# Reshaping a minibinder for a putative 3-methyladenine DNA glycosylase

The target is a putative 3-methyladenine DNA glycosylase: MLPKKFYNRDPAIVAEELLGKIIVKRDNGILKGRIVETEAYYGLSDPASRAKKGAKIMWGGAGVAFIYMVHGNWLFNIITMPKGEPSGVLIRAVEPLKGIKIMKANRGIEDIKNLTSGPGKFTQAFGIDKRYNGIKVYDRTSPIIIKNGEFNGEIVRSHRIGVKHDLPIPLRFYIKDNKFVSRK

The starting binder has 67 residues: MKMKLNKEQKKNFLKFLKRQAKFIAKNYKELPYGTLKIVEEFLQYAKEYGIKEAVEKLEKIKKKIKK

The two are predicted to dock like this:
Amino acid sequence: MLPKKFYNRDPAIVAEELLGKIIVKRDNGILKGRIVETEAYYGLSDPASRAKKGAKIMWGGAGVAFIYMVHGNWLFNIITMPKGEPSGVLIRAVEPLKGIKIMKANRGIEDIKNLTSGPGKFTQAFGIDKRYNGIKVYDRTSPIIIKNGEFNGEIVRSHRIGVKHDLPIPLRFYIKDNKFVSRK
Amino acid sequence: MKMKLNKEQKKNFLKFLKRQAKFIAKNYKELPYGTLKIVEEFLQYAKEYGIKEAVEKLEKIKKKIKK
């Protein structure tokens, strides 16, 4: 299980290093996915950040889930940096590893490639919604944790997807040629 | 990877880099690892886009962290 100090770093470093790690949800069966696509978000000076919209959780310190809805999709973020720096990492896609039958039921589809290959697809497949907002992903009693994991291949950086105004630094990270990445 | 930045975008990027530099200078002793790597990355982009004020601030922080 990744400790709090893993998240208490710059969001770009955390976003990149989360690739290959295994997200585990364990409160209604066991679901596992390998993280294959992430995005980093900085605070008030990041035009794409939710910090200005009263995202109180973003200010409270590292390793806390920040979950909010956009156009009917729950987005799962993990807060980074010490208290007072409202930054985080969005998990955009995972490779499904365990609990695929439950994921199919949650998504209402049979196609494994489309179970978790997008930020709303991932949360729907895992049954993640506002109930999990504020949980500590480094806490042993948490229903959602992240474990060490490995992957083969290269990391690609690109600009973030779907942001109207962006920073000139590429802050999307994904595993090259992975079939579960939401957009190549 | 190279965006072409207009005057307003450069101004906003400078504000971003100054905020990050200020935060890092204040907190780097409490940040466990990776801080030097991100300072070097910010320096790379500040130089690439010609943000001289940010380059100066980030160079000072880099020296302070390496100490």

The target's site is mostly loops. Leu167, Pro168 and Ile169 offer nonpolar surface, as do Tyr42, Met81 and Pro82, while Glu85 and Arg157 offer charges. The binder meets them mainly with its first two helices. All structures here, and all verdicts on whether a swap helps, hurts or leaves binding unchanged, are computed rather than measured. Each step edits the current lead, the best binder so far.

## Arginine 19 to glutamate, tyrosine 49 to glutamine

Binder Arg19 touches target Leu44 and Ser45 and pairs with Glu85, while binder Tyr49 rests on target Pro168. What comes of reversing the charge and removing the ring?

Predicted binding is weaker, so the starting design stays. Glu19 hydrogen-bonds to target Ser45, but Gln49 finds no lasting partner. Losing either the salt bridge or the ring's packing could be responsible.

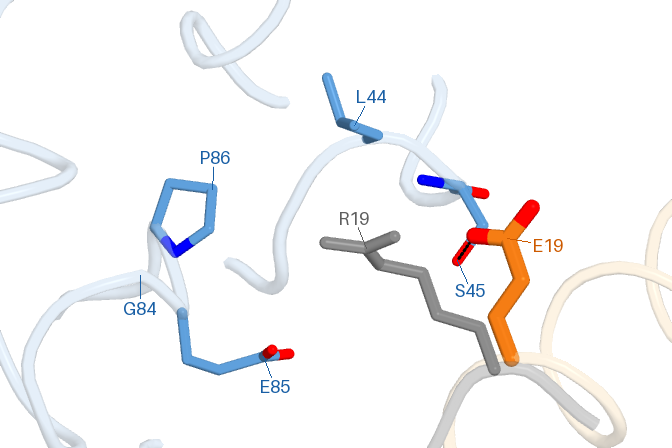
Arginine 19 to glutamate near target Leu44, Ser45 and Glu85, with the old side chain gray, the new orange and target residues blue. In every panel, a dashed line is a polar contact in that particular model; the text goes by what most predictions agree on, which may be fewer bonds.

## Isoleucine 38 to tyrosine

Ile38, in the binder's second helix, lies against target Asp10. How does a larger side chain fare?

The swap is a predicted loss and is dropped. Tyr38 reaches target Ala12 and Ile13 as well as Asp10, so touching more is not enough; the ring may fit awkwardly.

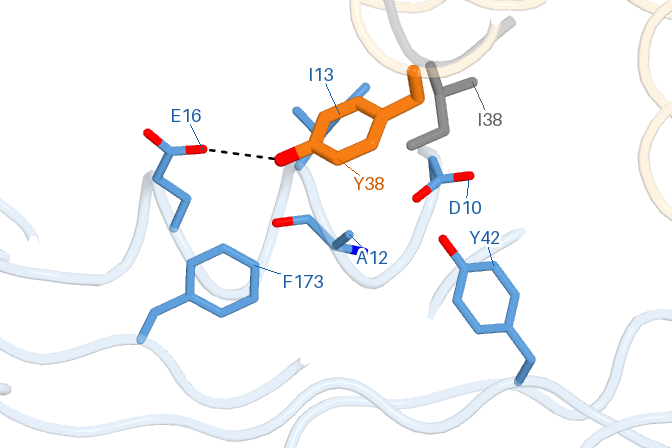
Isoleucine 38 to tyrosine near target Asp10, Ala12 and Ile13.

## Asparagine 12 to glutamate, isoleucine 51 to leucine

Neither Asn12, in the binder's first helix, nor its loop residue Ile51 steadily touches the target. Do these swaps matter?

Predicted affinity rises, and both enter the current lead. Neither new residue makes a lasting target contact, so the contacts leave this unexplained.

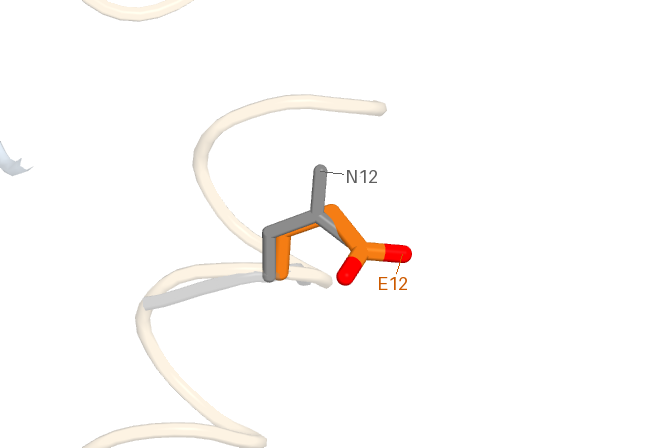
Asparagine 12 to glutamate, with no target residue near enough to draw.

## Leucine 5 to phenylalanine, glutamate 41 to leucine

Binder Leu5 sits on target Pro168, and binder Glu41 forms a salt bridge with target Arg157. What does more hydrophobic surface bring?

It brings a large predicted loss, and neither swap is kept. Phe5 adds target Leu167 and Leu41 meets target Ile169, but this packing may not repay the broken salt bridge.

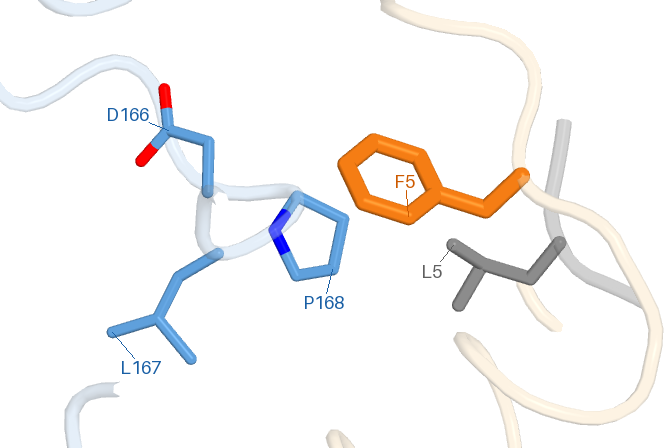
Leucine 5 to phenylalanine near target Leu167 and Pro168.

## Glutamate 30 to lysine, isoleucine 61 to valine

Binder Glu30 only grazes target Asn8, and Ile61, in the binder's third helix, has no regular target contact. What follows from changing both?

The variant is far less likely to bind, by the model, and is discarded. Neither new residue engages the target, though binder Arg19 loses target Ser45 and binder Phe23 loses target Pro82. The effect may be indirect, through charge or folding.

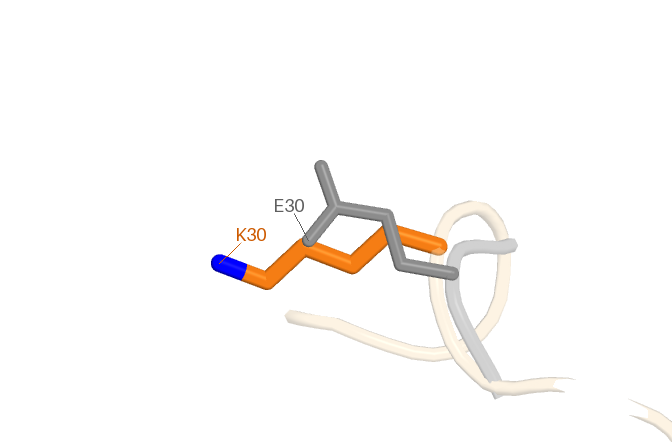
Glutamate 30 to lysine, with no target residue near enough to draw.

## Arginine 19 to phenylalanine

Binder Arg19 touches target Ser45 and pairs with Glu85. What happens with an uncharged ring there?

This is a predicted gain, and Phe19 joins the current lead. It keeps the Ser45 contact, while binder Gln20 gains a hydrogen bond to target Glu85 and binder Phe23 reaches target Gly84. The salt bridge seems dispensable here, so the earlier glutamate may have suffered from repelling Glu85, or from its companion swap.

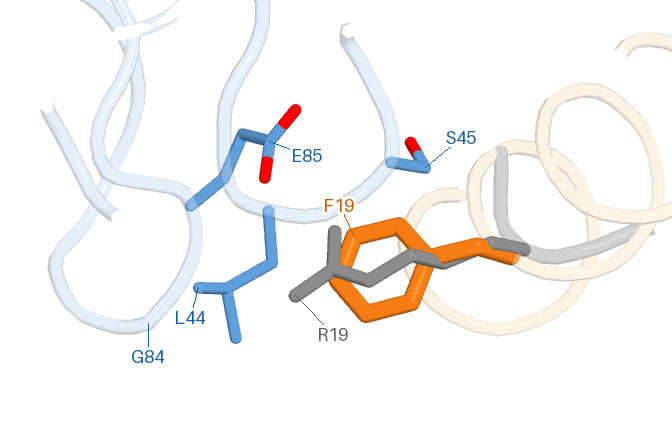
Arginine 19 to phenylalanine near target Ser45 and Glu85.

## Phenylalanine 13 to tryptophan, phenylalanine 23 to isoleucine

Binder Phe13 covers target Pro168 and Ile169, and binder Phe23 spans target Met81, Pro82, Gly84 and Glu85. What if one grows and the other shrinks?

Predicted affinity falls sharply, and the current lead stands. Trp13 keeps both partners, but Ile23 retains only Glu85, which loses its bond to binder Gln20. New polar links from binder Lys26 and Asn27 to Glu85 apparently cannot compensate.

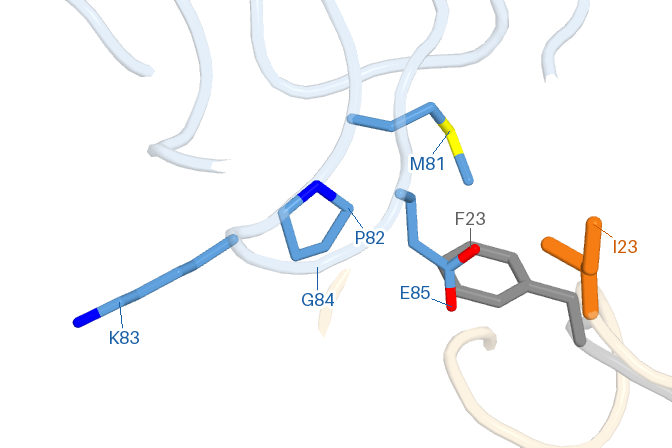
Phenylalanine 23 to isoleucine near target Met81, Pro82 and Glu85.

## Glutamine 20 to tyrosine, glutamate 41 to serine

Binder Gln20 touches target Tyr42 and hydrogen-bonds to Glu85; binder Glu41 pairs with target Arg157. Can hydroxyl-bearing side chains take their places?

Predicted binding is much weaker, so both are dropped. Tyr20 keeps target Tyr42 and bonds to Asp10 instead, while Ser41 has no steady partner. The broken Arg157 bridge is again a suspect, though never tested alone.

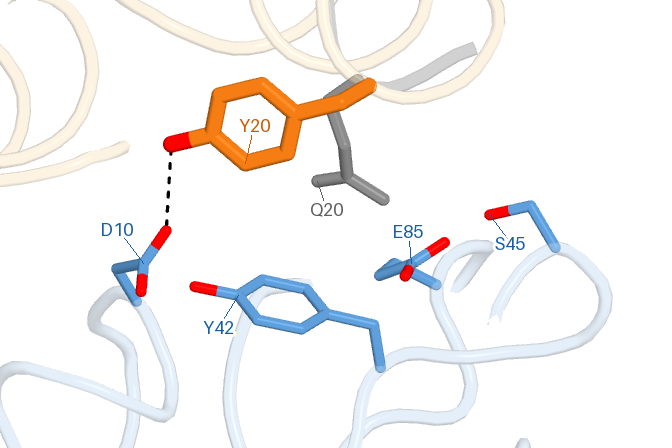
Glutamine 20 to tyrosine near target Asp10, Tyr42 and Glu85.

## Leucine 31 to phenylalanine, isoleucine 38 to leucine

The binder's loop residue Leu31 meets target Met81 and Pro82, and its Ile38 meets target Asp10 and Ile13. How do different nonpolar shapes fare?

The step is a predicted loss and is set aside. Phe31 adds target Asn8, but Leu38 loses Ile13 and binder Pro32 leaves target Arg9, suggesting a poorer fit overall.

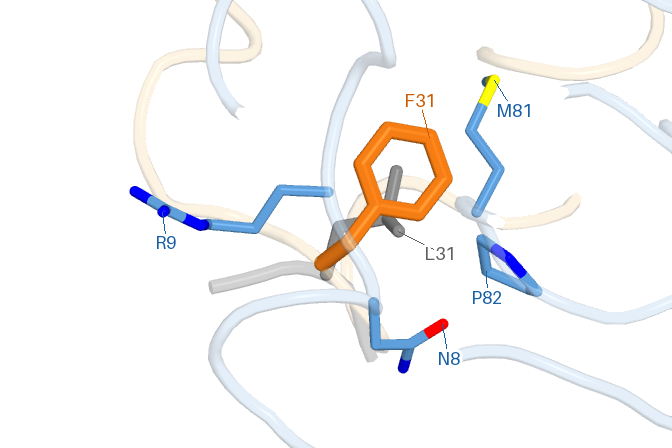
Leucine 31 to phenylalanine near target Asn8, Met81 and Pro82.

## Phenylalanine 13 to asparagine, glutamine 20 to leucine

Binder Phe13 lies on target Pro168 and Ile169, and binder Gln20 engages target Tyr42 and Glu85. What if the two positions trade polarity?

By the model, this design is far less likely to bind, and it is not kept. It cannot be placed reliably on the target, so its contacts are unknown. Asparagine probably suits the nonpolar patch poorly, and leucine's side chain cannot hydrogen-bond.

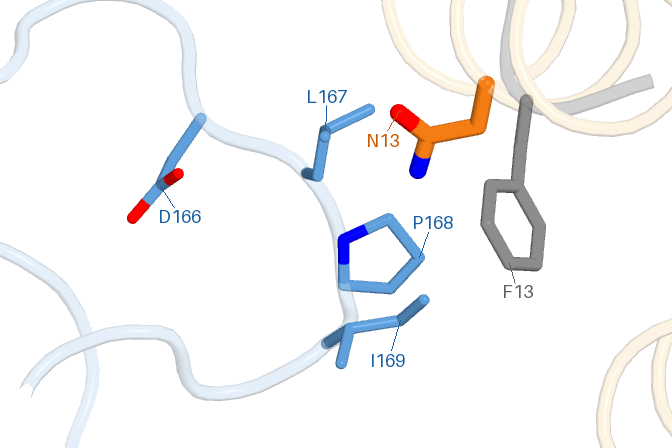
Phenylalanine 13 to asparagine, laid onto the earlier design's pose, near target Pro168 and Ile169.

## Phenylalanine 13 to methionine, tyrosine 45 to phenylalanine

Binder Phe13 and Tyr45 share target Ile169, with Phe13 also on Pro168. What do two hydrophobic replacements do?

The predicted loss is large, leaving the current lead in place. Both new residues keep those partners, though binder Tyr49 slips off Pro168. The contacts explain little of so large a change.

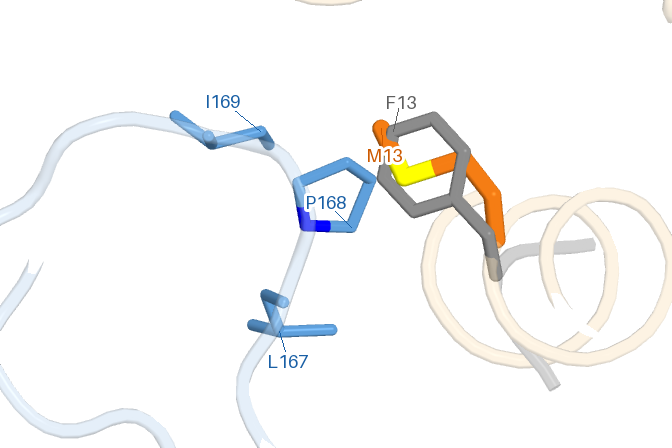
Phenylalanine 13 to methionine near target Pro168 and Ile169.

## Phenylalanine 13 to methionine, phenylalanine 42 to leucine

Binder Phe42 touches target Tyr42 and Ile169. What if it shrinks while methionine again replaces binder Phe13 over target Pro168 and Ile169?

Predicted affinity falls steeply, and the pair is discarded. Met13 holds only Pro168, and Leu42 loses steady contact altogether. Rings may fill this surface better, though neither swap is isolated.

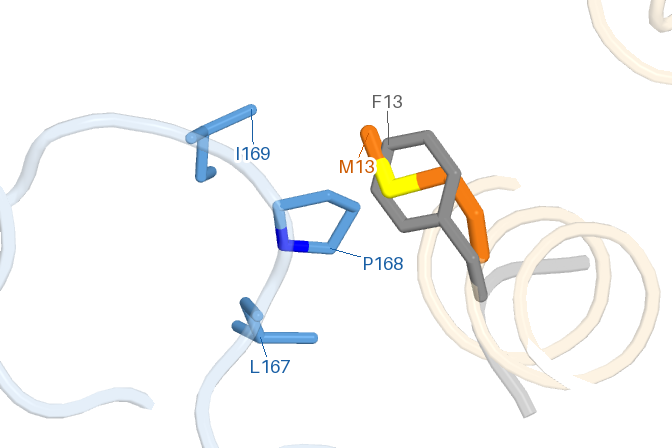
Phenylalanine 13 to methionine near target Leu167, Pro168 and Ile169.

## Proline 32 to glycine, lysine 37 to arginine

The binder's loop residue Pro32 leans on target Arg9, and its Lys37 just brushes target Glu16. What comes of a more flexible loop and a longer basic side chain?

Predicted binding is stronger, and the current lead takes both. Gly32 gives up Arg9, but Arg37 forms a salt bridge with Glu16. Binder Leu31 picks up Arg9, and binder Glu30 hydrogen-bonds to target Asn8. The bridge, a resettled loop or both may account for it.

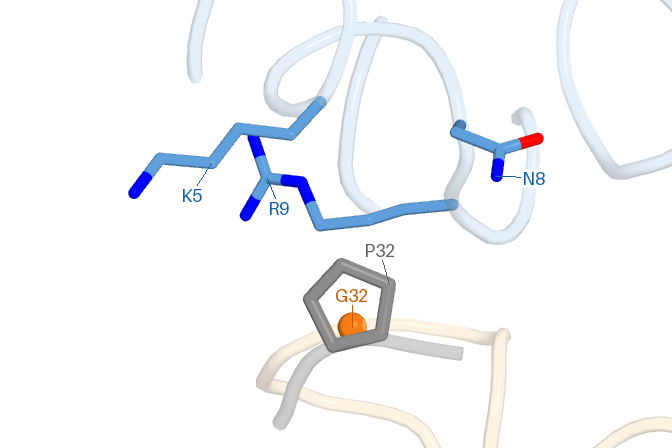
Proline 32 to glycine near target Lys5, Asn8 and Arg9.

## Tyrosine 33 to leucine, isoleucine 38 to phenylalanine

Binder Tyr33 skims target Arg9, Ile13 and Glu17, while binder Ile38 sits against target Asp10 and Ile13. What if one loses a ring and the other gains one?

Predicted affinity falls, so neither stays. Leu33 skims only Arg9, and Phe38 keeps both partners. As with tyrosine, a ring may be too bulky at position 38.

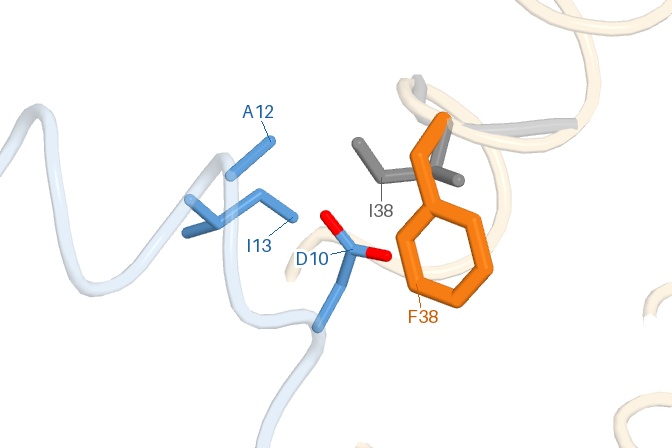
Isoleucine 38 to phenylalanine near target Asp10, Ala12 and Ile13.

## Phenylalanine 13 to isoleucine, phenylalanine 23 to leucine

Binder Phe13 rests on target Pro168 and Ile169, and binder Phe23 now spans target Met81 through Glu85. How do branched side chains compare?

They give a predicted loss and are not kept. Ile13 on the binder retains both partners, but Leu23 holds only Met81 and Glu85, and binder Gln20 loses its hydrogen bond. Reduced coverage of that target loop is a plausible cause.

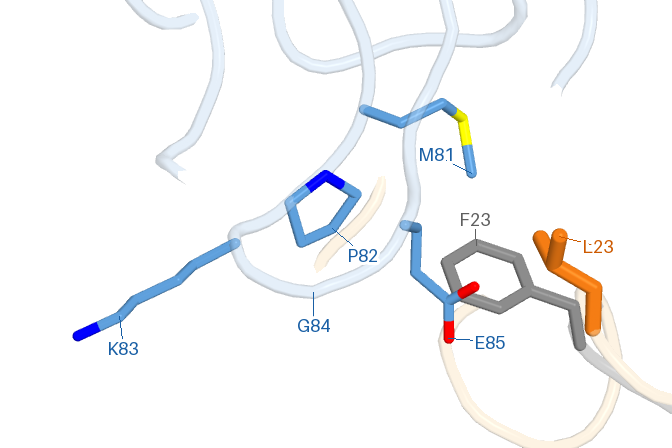
Phenylalanine 23 to leucine near target Met81 through Glu85.

## What this target wants

The best design overall is: MKMKLNKEQKKEFLKFLKFQAKFIAKNYKELGYGTLRIVEEFLQYAKEYGLKEAVEKLEKIKKKIKK

It carries asparagine 12 to glutamate, arginine 19 to phenylalanine, proline 32 to glycine, lysine 37 to arginine and isoleucine 51 to leucine. Its predicted binding is far stronger than at the start, and its interface is modelled with confidence.

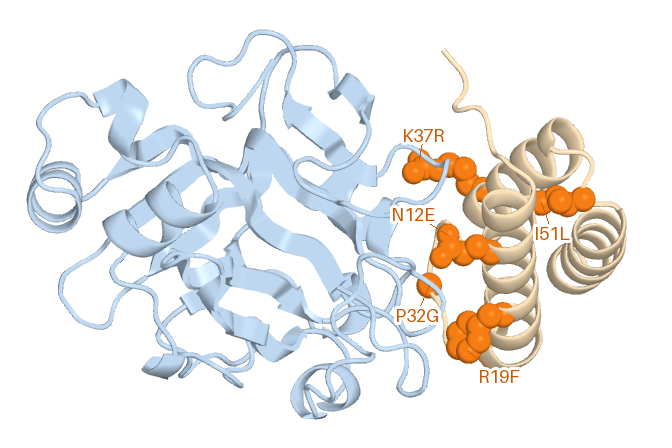
The final complex, with the target pale blue, the binder pale orange and changed side chains as orange spheres.

The predictions favor a binder with an aromatic face: Phe13 on target Pro168 and Ile169, Phe16 and Phe42 around target Tyr42, Phe19 on target Ser45, and Phe23 across the target loop from Met81 to Glu85. They also favor matched polar partners, with binder Gln20, Arg37 and Glu41 meeting target Glu85, Glu16 and Arg157 respectively. Isoleucine is preferred at binder position 38.

By the model, the changes to avoid in the binder are replacing phenylalanine at 13, 23 or 42, removing the charge at 41, putting a ring at 38, and possibly reversing the charge at 30. Most of these lessons come from paired swaps; only phenylalanine at 19 and tyrosine at 38 are tested alone.